Researcher: The target is a MerR family transcriptional regulator from a Bdellovibrionales bacterium.

Target sequence: MNETLDLSDKKRFAPSADVLPTEVTVDEELQNALTSIPEKMAFKIGEVSELVGVKPYVLRYWESEFDALNPKKSRHNQRVYQKRDVELVMMIKKLLYRDRYSIEGARSALKGLKKDKKKAQALQEAAHKMESIRLRMEDVLDDIGRLRALF

Starting minibinder: DHLSFEEAEVLAEARLKLLEEIFKADGIDSFDSFRSKFEKTLDDAREDAAAEGSDTISIEDLVEIFRILLKSVN

In silico complex, binder last:
């Protein structure tokens, strides 16, 4: 049981083209958002929330789901986003909200798995199935306001 | 259309129970993880509101918490 295991380790060393473009398509809308980011060294989570158009609790949730989004905390326990973090959040928003990827699909797109067409197609099919389930679950959620009004 | 967080928890609990049944029916075994993420995210929203002097959440935000977490279900 000790044959060939060393070969699988060498497989991980195979050079990849780190400069290859991501699967994140930068359309005109995303490019305009990226160029509108103020020239600052640091952003508080509330500033990022206003710039990107998502609530702070969404940003904190995405930190838990995306390894690359890891803003440091100041000594006052406040998150400090750098410009690169804001750019990443904008790309995550596009992937999830406009391109309709699942979290797993967005992770794959950010890591540049664009050359694996079979995997990309499987992720798209999984996202479609999850969207169908999500729509059924939306029916469960739609009555919250109506039920509250009755009480 | 705002709820206190206590009201939001009560309304959310009823919906979490319905979602649990949907997860079971479709053979999705990640409901405990989904619930834990929901509770954490709702707590984060409570902290955000408290920092602004509020103890309420909009119905739209409550629904958004469900929506963003559903994107993690596989």
């Amino acid at each position: 049981m000790n044959e060939t295991l060393d070969l699988s380790d060498k497989k991980r060393f195979a050079p990849s083209a780190d400069v290859l473009p991501t699967e994140v398509t930068v359309d005109e809308e995303l490019q305009n958002a990226l160029t509108s980011i103020p020239e600052k060294m640091a952003f508080k989570i509330g500033e990022v929330s206003e710039l990107v158009g998502v609530k702070p609790y969404v940003l904190r949730y995405w930190e838990s789901e995306f390894d690359a989004l890891n803003p440091k905390k100041s000594r006052h326990n406040q998150r400090v986003y750098q410009k690169r973090d804001v750019e990443l959040v904008m790309m995550i928003k596009k992937l999830l909200y406009r391109d309709r990827y699942s979290i797993e699909g967005a992770r794959s797109a950010l890591k540049g798995l664009k050359k694996d067409k079979k995997k990309a197609q499987a992720l798209q099919e999984a996202a479609h199935k999850m969207e169908s389930i999500r729509l059924r679950m939306e029916d469960v959620l739609d009555d919250i306001g109506r039920l509250r009004a009755l009480f | 259309d705002h709820l206190s967080f206590e009201e939001a928890e009560v309304l959310a609990e009823a919906r979490l129970k319905l979602l649990e049944e949907i997860f079971k029916a479709d053979g999705i075994d990640s409901f405990d993880s989904f619930r834990s993420k929901f509770e954490k995210t709702l707590d984060d929203a409570r902290e955000d509101a408290a920092a602004e002097g509020s103890d309420t959440i909009s119905i739209e935000d409550l629904v958004e918490i469900f929506r963003i977490l559903l994107k993690s279900v596989n």

Modeller: Every structure and outcome here is a computed prediction rather than a measurement, and real binding may differ.

Researcher: Categorise the binder mutation L69T: affinity-enhancing, affinity-reducing or affinity-neutral?

Modeller: Predicted to be affinity-enhancing, by a large margin. L69, in the binder's third helix, lies against target Y61, and the smaller, more polar threonine keeps that contact. Binder K37 now also rests on Y61, while binder I22 loses touch with target M137. Trimming the leucine may let the tyrosine settle between T69 and K37, though that is an inference. L69T is carried forward, and this design becomes the incumbent, our running best.

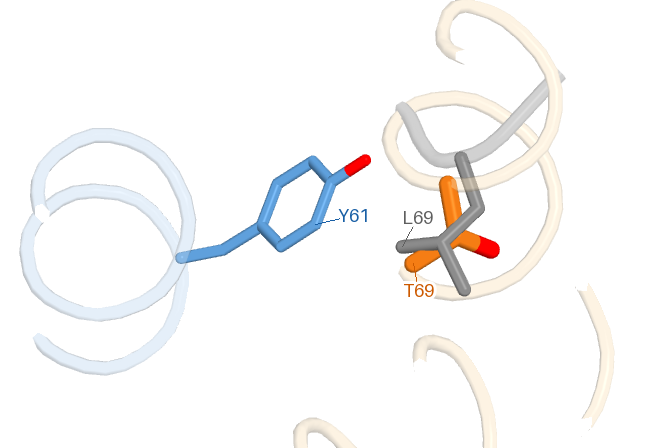
L69T beside target Y61, with the old binder laid onto the new pose; in close-ups the old side chain is gray, the new one orange and target residues blue. Here and below, any dashes link polar atoms that lie close in one sampled model; the text follows the consensus of the predictions, so the two can differ.

Researcher: Is V63I something I'd regret ordering, binding-wise?

Modeller: Not really; predicted binding is about the same. V63, in the third helix, sits against target I144, whereas isoleucine only grazes target L141. Elsewhere, binder K71 comes near the like-charged target R134, and binder D26 loses contact with target I133. The extra carbon appears to buy no better fit, so the incumbent stays.

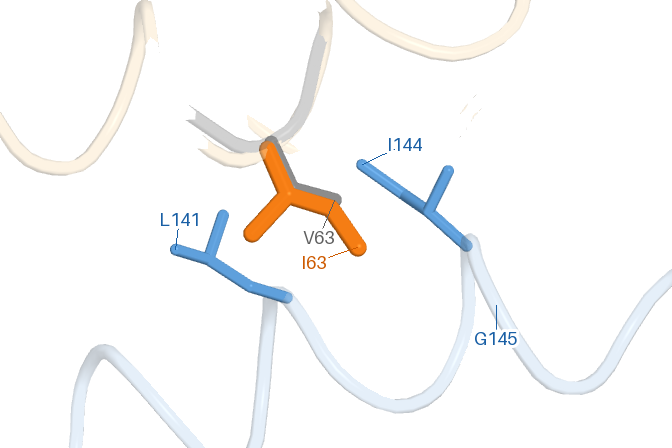
V63I with target L141, I144 and G145.

Researcher: Rate H2S: helps, hurts or neutral?

Modeller: Neutral, by prediction. H2, in a strand at the binder's N-terminus, just brushes target R148, and serine makes no lasting contact. There seems to be little to lose here, and the mutation is not kept.

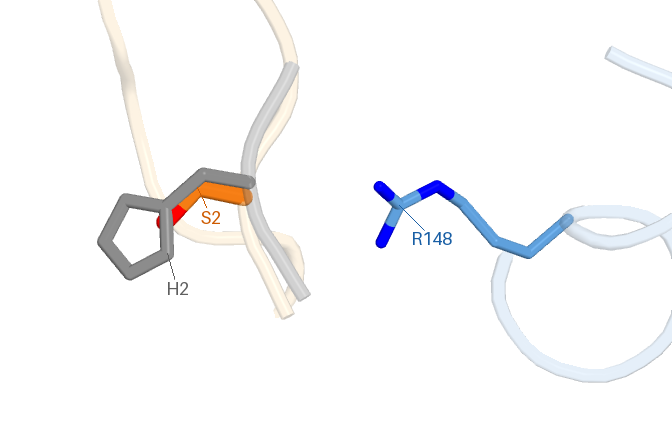
H2S with target R148.

Researcher: Which category does I59V fall into?

Modeller: Affinity-neutral in the model. I59, in the third helix, touches target I144 and R148. Valine, one carbon shorter, keeps I144 and gives up R148, which suggests that reaching the arginine matters little from this position. The incumbent is unchanged.

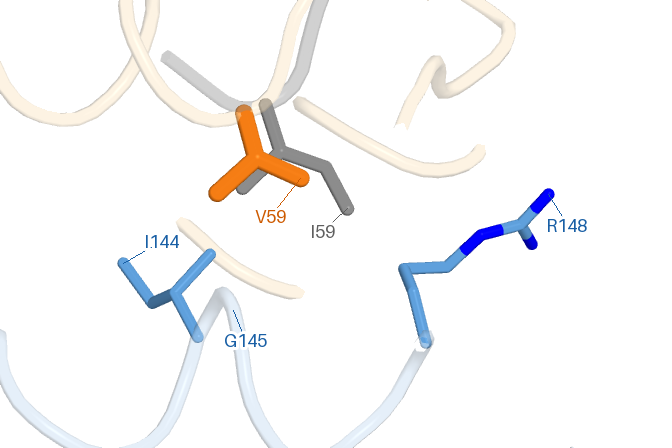
I59V with target I144, G145 and R148.

Researcher: Would I regret ordering K37L?

Modeller: Probably; predicted binding gets much worse. K37, in the second helix, does two jobs: it lies along target Y61, and its positive tip forms a salt bridge with target E65. Leucine keeps only the first. Binder K71 also loses its contact with target L96 and its hydrogen bonds to the backbones of L96 and I103. New contacts from binder L11, D48 and I59, to target F151, P56 and G145 respectively, don't compensate. The charge probably helps hold this side of the interface in place, and the lysine stays.

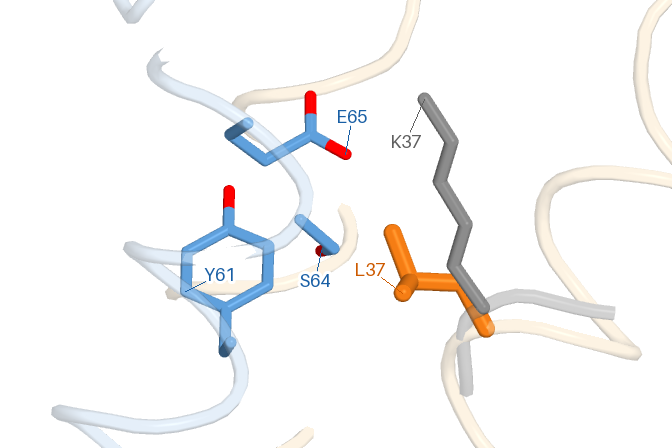
K37L with target Y61, S64 and E65.

Researcher: Does G27E help, hurt or do neither?

Modeller: Neither, according to the prediction. Position 27 is in the loop after the binder's first helix, and neither glycine nor glutamate engages the target consistently. The added charge has no evident partner there, and we keep the incumbent.

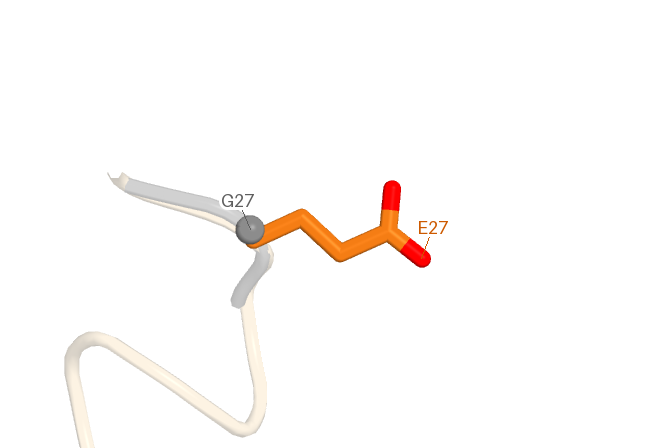
G27E, with no target residue close enough to be drawn.

Researcher: How would you categorise L70K?

Modeller: As strongly affinity-reducing in the prediction. L70, in the third helix, rests on target M137, a good hydrophobic match. With lysine the binder shifts its pose, and the new side chain meets target F13 instead. Binder L19 loses M137 too, and binder D26 loses both target I133 and its salt bridge with target R136. The likely cause is the cost of burying a charge against a nonpolar patch. L70 is retained.

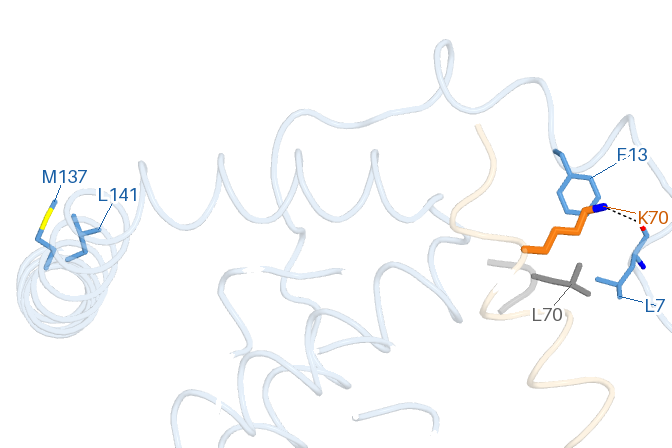
L70K with target L7, F13, M137 and L141.

Researcher: And would K37Y be an order I'd regret?

Modeller: Probably; binding is expected to be much worse. The lysine contacts target Y61 and pairs with target E65, but with tyrosine the model cannot place the binder reliably, so there are no new contacts to interpret. Leucine and tyrosine both remove the positive charge and both fare badly, consistent with the salt bridge being important. The incumbent stands.

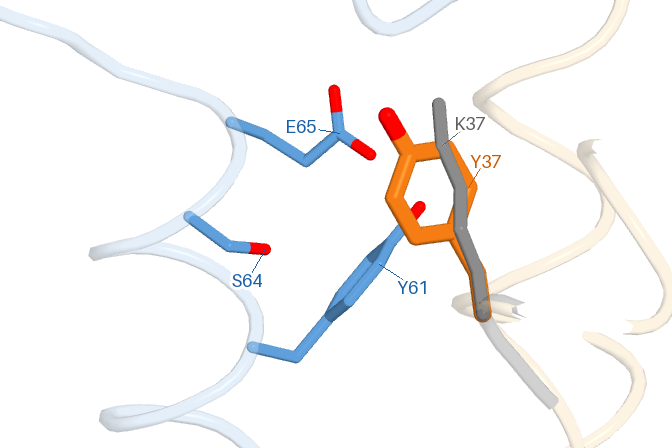
K37Y with target Y61, S64 and E65.

Researcher: Rate N74I for me.

Modeller: It hurts predicted binding, and by a lot. N74, the binder's last residue, only skims target E104 and M130. Isoleucine nestles against target M130, R134 and M137, and binder I22 regains M137. That looks like better packing, so the contacts don't explain the drop, and they show that touching more of the target is no guarantee of improvement. The mutation is dropped.

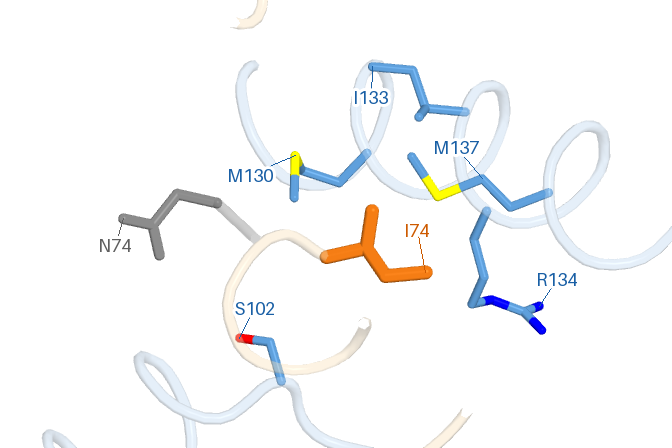
N74I with target S102, M130, I133, R134 and M137, the old binder laid onto the new pose.

Researcher: Is D61Y affinity-enhancing, affinity-reducing or affinity-neutral?

Modeller: Predicted to be affinity-reducing, severely so. Binder D61, in the third helix, forms a salt bridge with target K55 and lies against target Y57, hydrogen bonding to it through both side chain and backbone. With tyrosine in its place, no dependable binding arrangement emerges. A bulky, uncharged ring presumably cannot reproduce what the compact carboxylate does, so D61 stays.

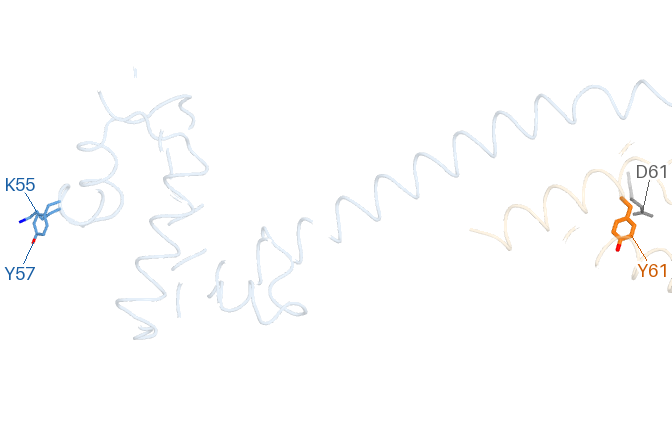
D61Y with target K55 and Y57.

Researcher: Any regrets if I order N74S?

Modeller: Not really; modelled binding hardly changes. The terminal asparagine's light contacts with target E104 and M130 become a light contact with M130 alone. Unlike isoleucine, serine stays polar and at the fringe of the interface, which may be why it is tolerated. It does not replace the incumbent.

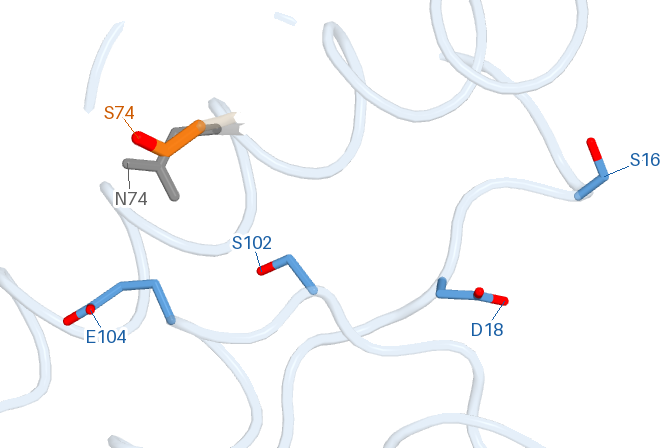
N74S with target S16, D18, S102 and E104.

Researcher: D26Y: helps, hurts or neutral?

Modeller: Neutral, as computed. D26, at the end of the first helix, touches target I133 and forms a salt bridge with target R136. Tyrosine keeps the I133 contact and gives up the charge pair. Either that bridge contributes little or the ring makes up for it, so a lost salt bridge is not always costly. The incumbent remains.

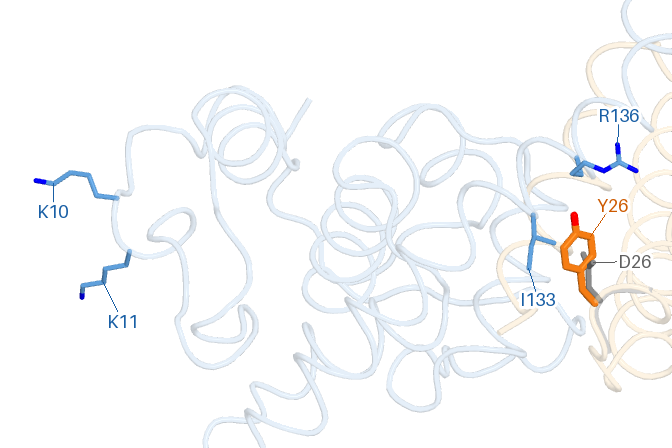
D26Y with target K10, K11, I133 and R136.

Researcher: Categorise N74Q.

Modeller: Affinity-neutral, by prediction. Of the asparagine's two glancing contacts, with target E104 and M130, glutamine retains only E104. The polar residues tried at this terminus behave alike, while the hydrophobic one, which presses into the target, fares much worse. N74 is kept.

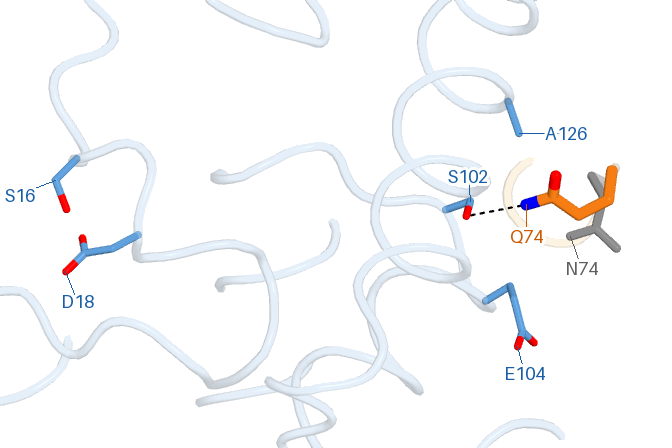
N74Q with target S16, D18, S102, E104 and A126.

Researcher: Is R15D something I'd regret ordering?

Modeller: Probably; predicted binding falls sharply. R15, in the first helix, lays its long side chain across target V140 and I144. Aspartate keeps I144 and gains a salt bridge with target R148, but no longer covers V140. Binder L19 also loses V140, binder I59 loses I144, and binder R67 loses its salt bridge with target E138. My reading is that the short acid covers this hydrophobic surface poorly, and it may also be repelled by nearby target D143. The arginine stays.

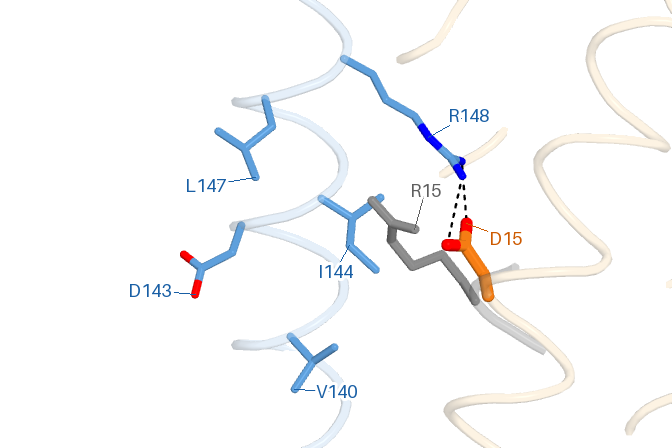
R15D with target V140, D143, I144, L147 and R148.

Researcher: How do you rate R46V?

Modeller: It helps, with a clear predicted gain. Position 46 is in the second helix, and neither arginine nor valine has a persistent contact with the target. The only change at the interface is that binder D44 no longer lies closely against target R60, though their salt bridge survives. The contacts don't account for the gain; an indirect effect through the binder's own structure is possible. R46V joins L69T in the new incumbent.

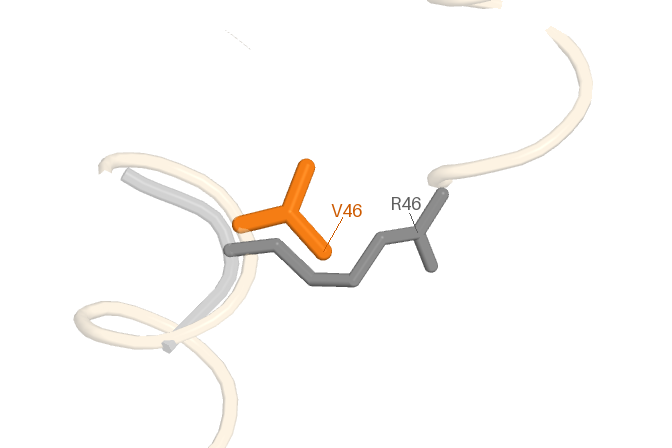
R46V, with no target residue near enough to be drawn.

Researcher: With that incumbent, how would you categorise I59V?

Modeller: It is again predicted to be affinity-neutral. Both isoleucine and valine meet target I144. Binder V63 and F66 lose that residue, while target R148 gains a backbone hydrogen bond from binder H2, contact with binder L3 and a salt bridge with binder E7. These changes may roughly cancel, and I59 is retained.

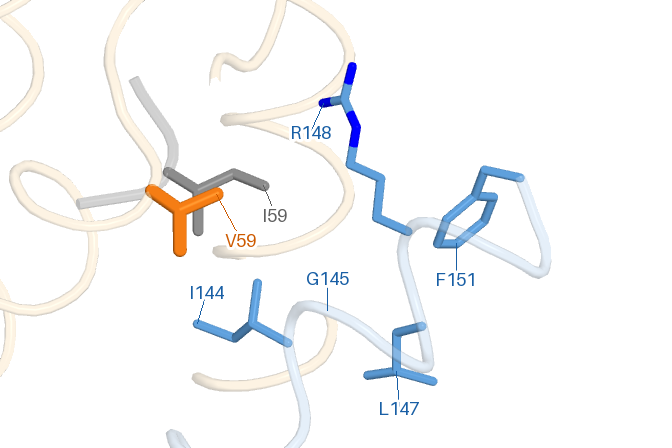
I59V with target I144, G145, L147, R148 and F151.

Researcher: Would I regret ordering K71M?

Modeller: Not really; expected binding is about level. K71, late in the third helix, lies against target L96 and I103 and hydrogen bonds to the backbone of each. Methionine loses the bond to L96, but keeps both nonpolar contacts and the backbone-to-backbone bond with I103, and also reaches target Y97. Elsewhere, binder H2 and L3 engage target R148, and binder R67 loses its salt bridge with target E138. A long side chain seems to serve here with or without a charge. The incumbent holds.

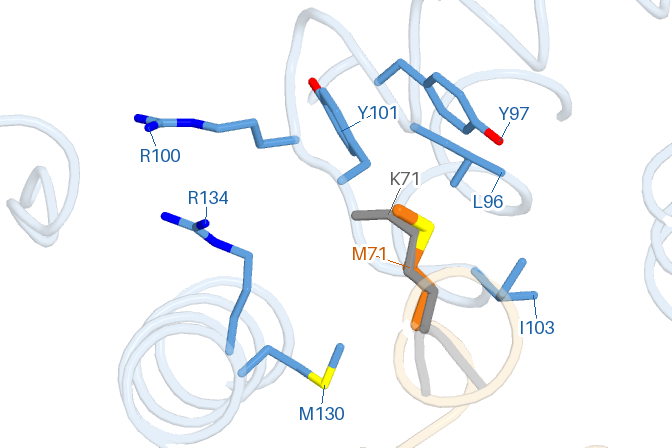
K71M with target L96, Y97, R100, Y101, I103, M130 and R134.

Researcher: Which design comes out best overall?

Modeller: The one carrying L69T and R46V. It is predicted to bind far better than the start, and its modelled interface is confident.

Final sequence: DHLSFEEAEVLAEARLKLLEEIFKADGIDSFDSFRSKFEKTLDDAVEDAAAEGSDTISIEDLVEIFRITLKSVN

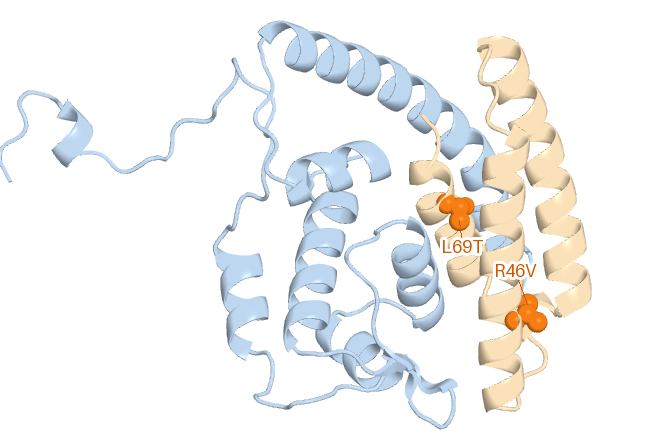
The whole final complex, with the target pale blue, the binder pale orange and the side chains that differ from the start as orange spheres.

Researcher: So what does this target want from a binder?

Modeller: The predictions favor engaging two surfaces. One is the hydrophobic face of the target helix bearing M137, V140, L141 and I144. It is covered by binder L18, L19, F23, I59, V63, F66 and L70, along with the long side chain of R15. Position 70 appears to need a nonpolar residue and position 15 a long one such as arginine, while 59 and 63 accept either valine or isoleucine.

The other surface centres on target Y57 and Y61. Binder A45, I65 and I68 supply nonpolar contact, and threonine is preferred to leucine at 69. Around the rings, the predictions favor lysine at 37 for target E65 and aspartate at 61 for target K55 and Y57. Binder D44 and D48 also pair with target R60, though no round tests them. At 71, lysine or methionine can reach target L96 and I103. Away from the interface, valine is favored over arginine at 46, and positions 2, 26 and 27 tolerate the mutations tried.

The things to avoid, as modelled, are leucine or tyrosine at 37, tyrosine at 61, lysine at 70, aspartate at 15 and isoleucine at 74, where a polar residue is the safer choice.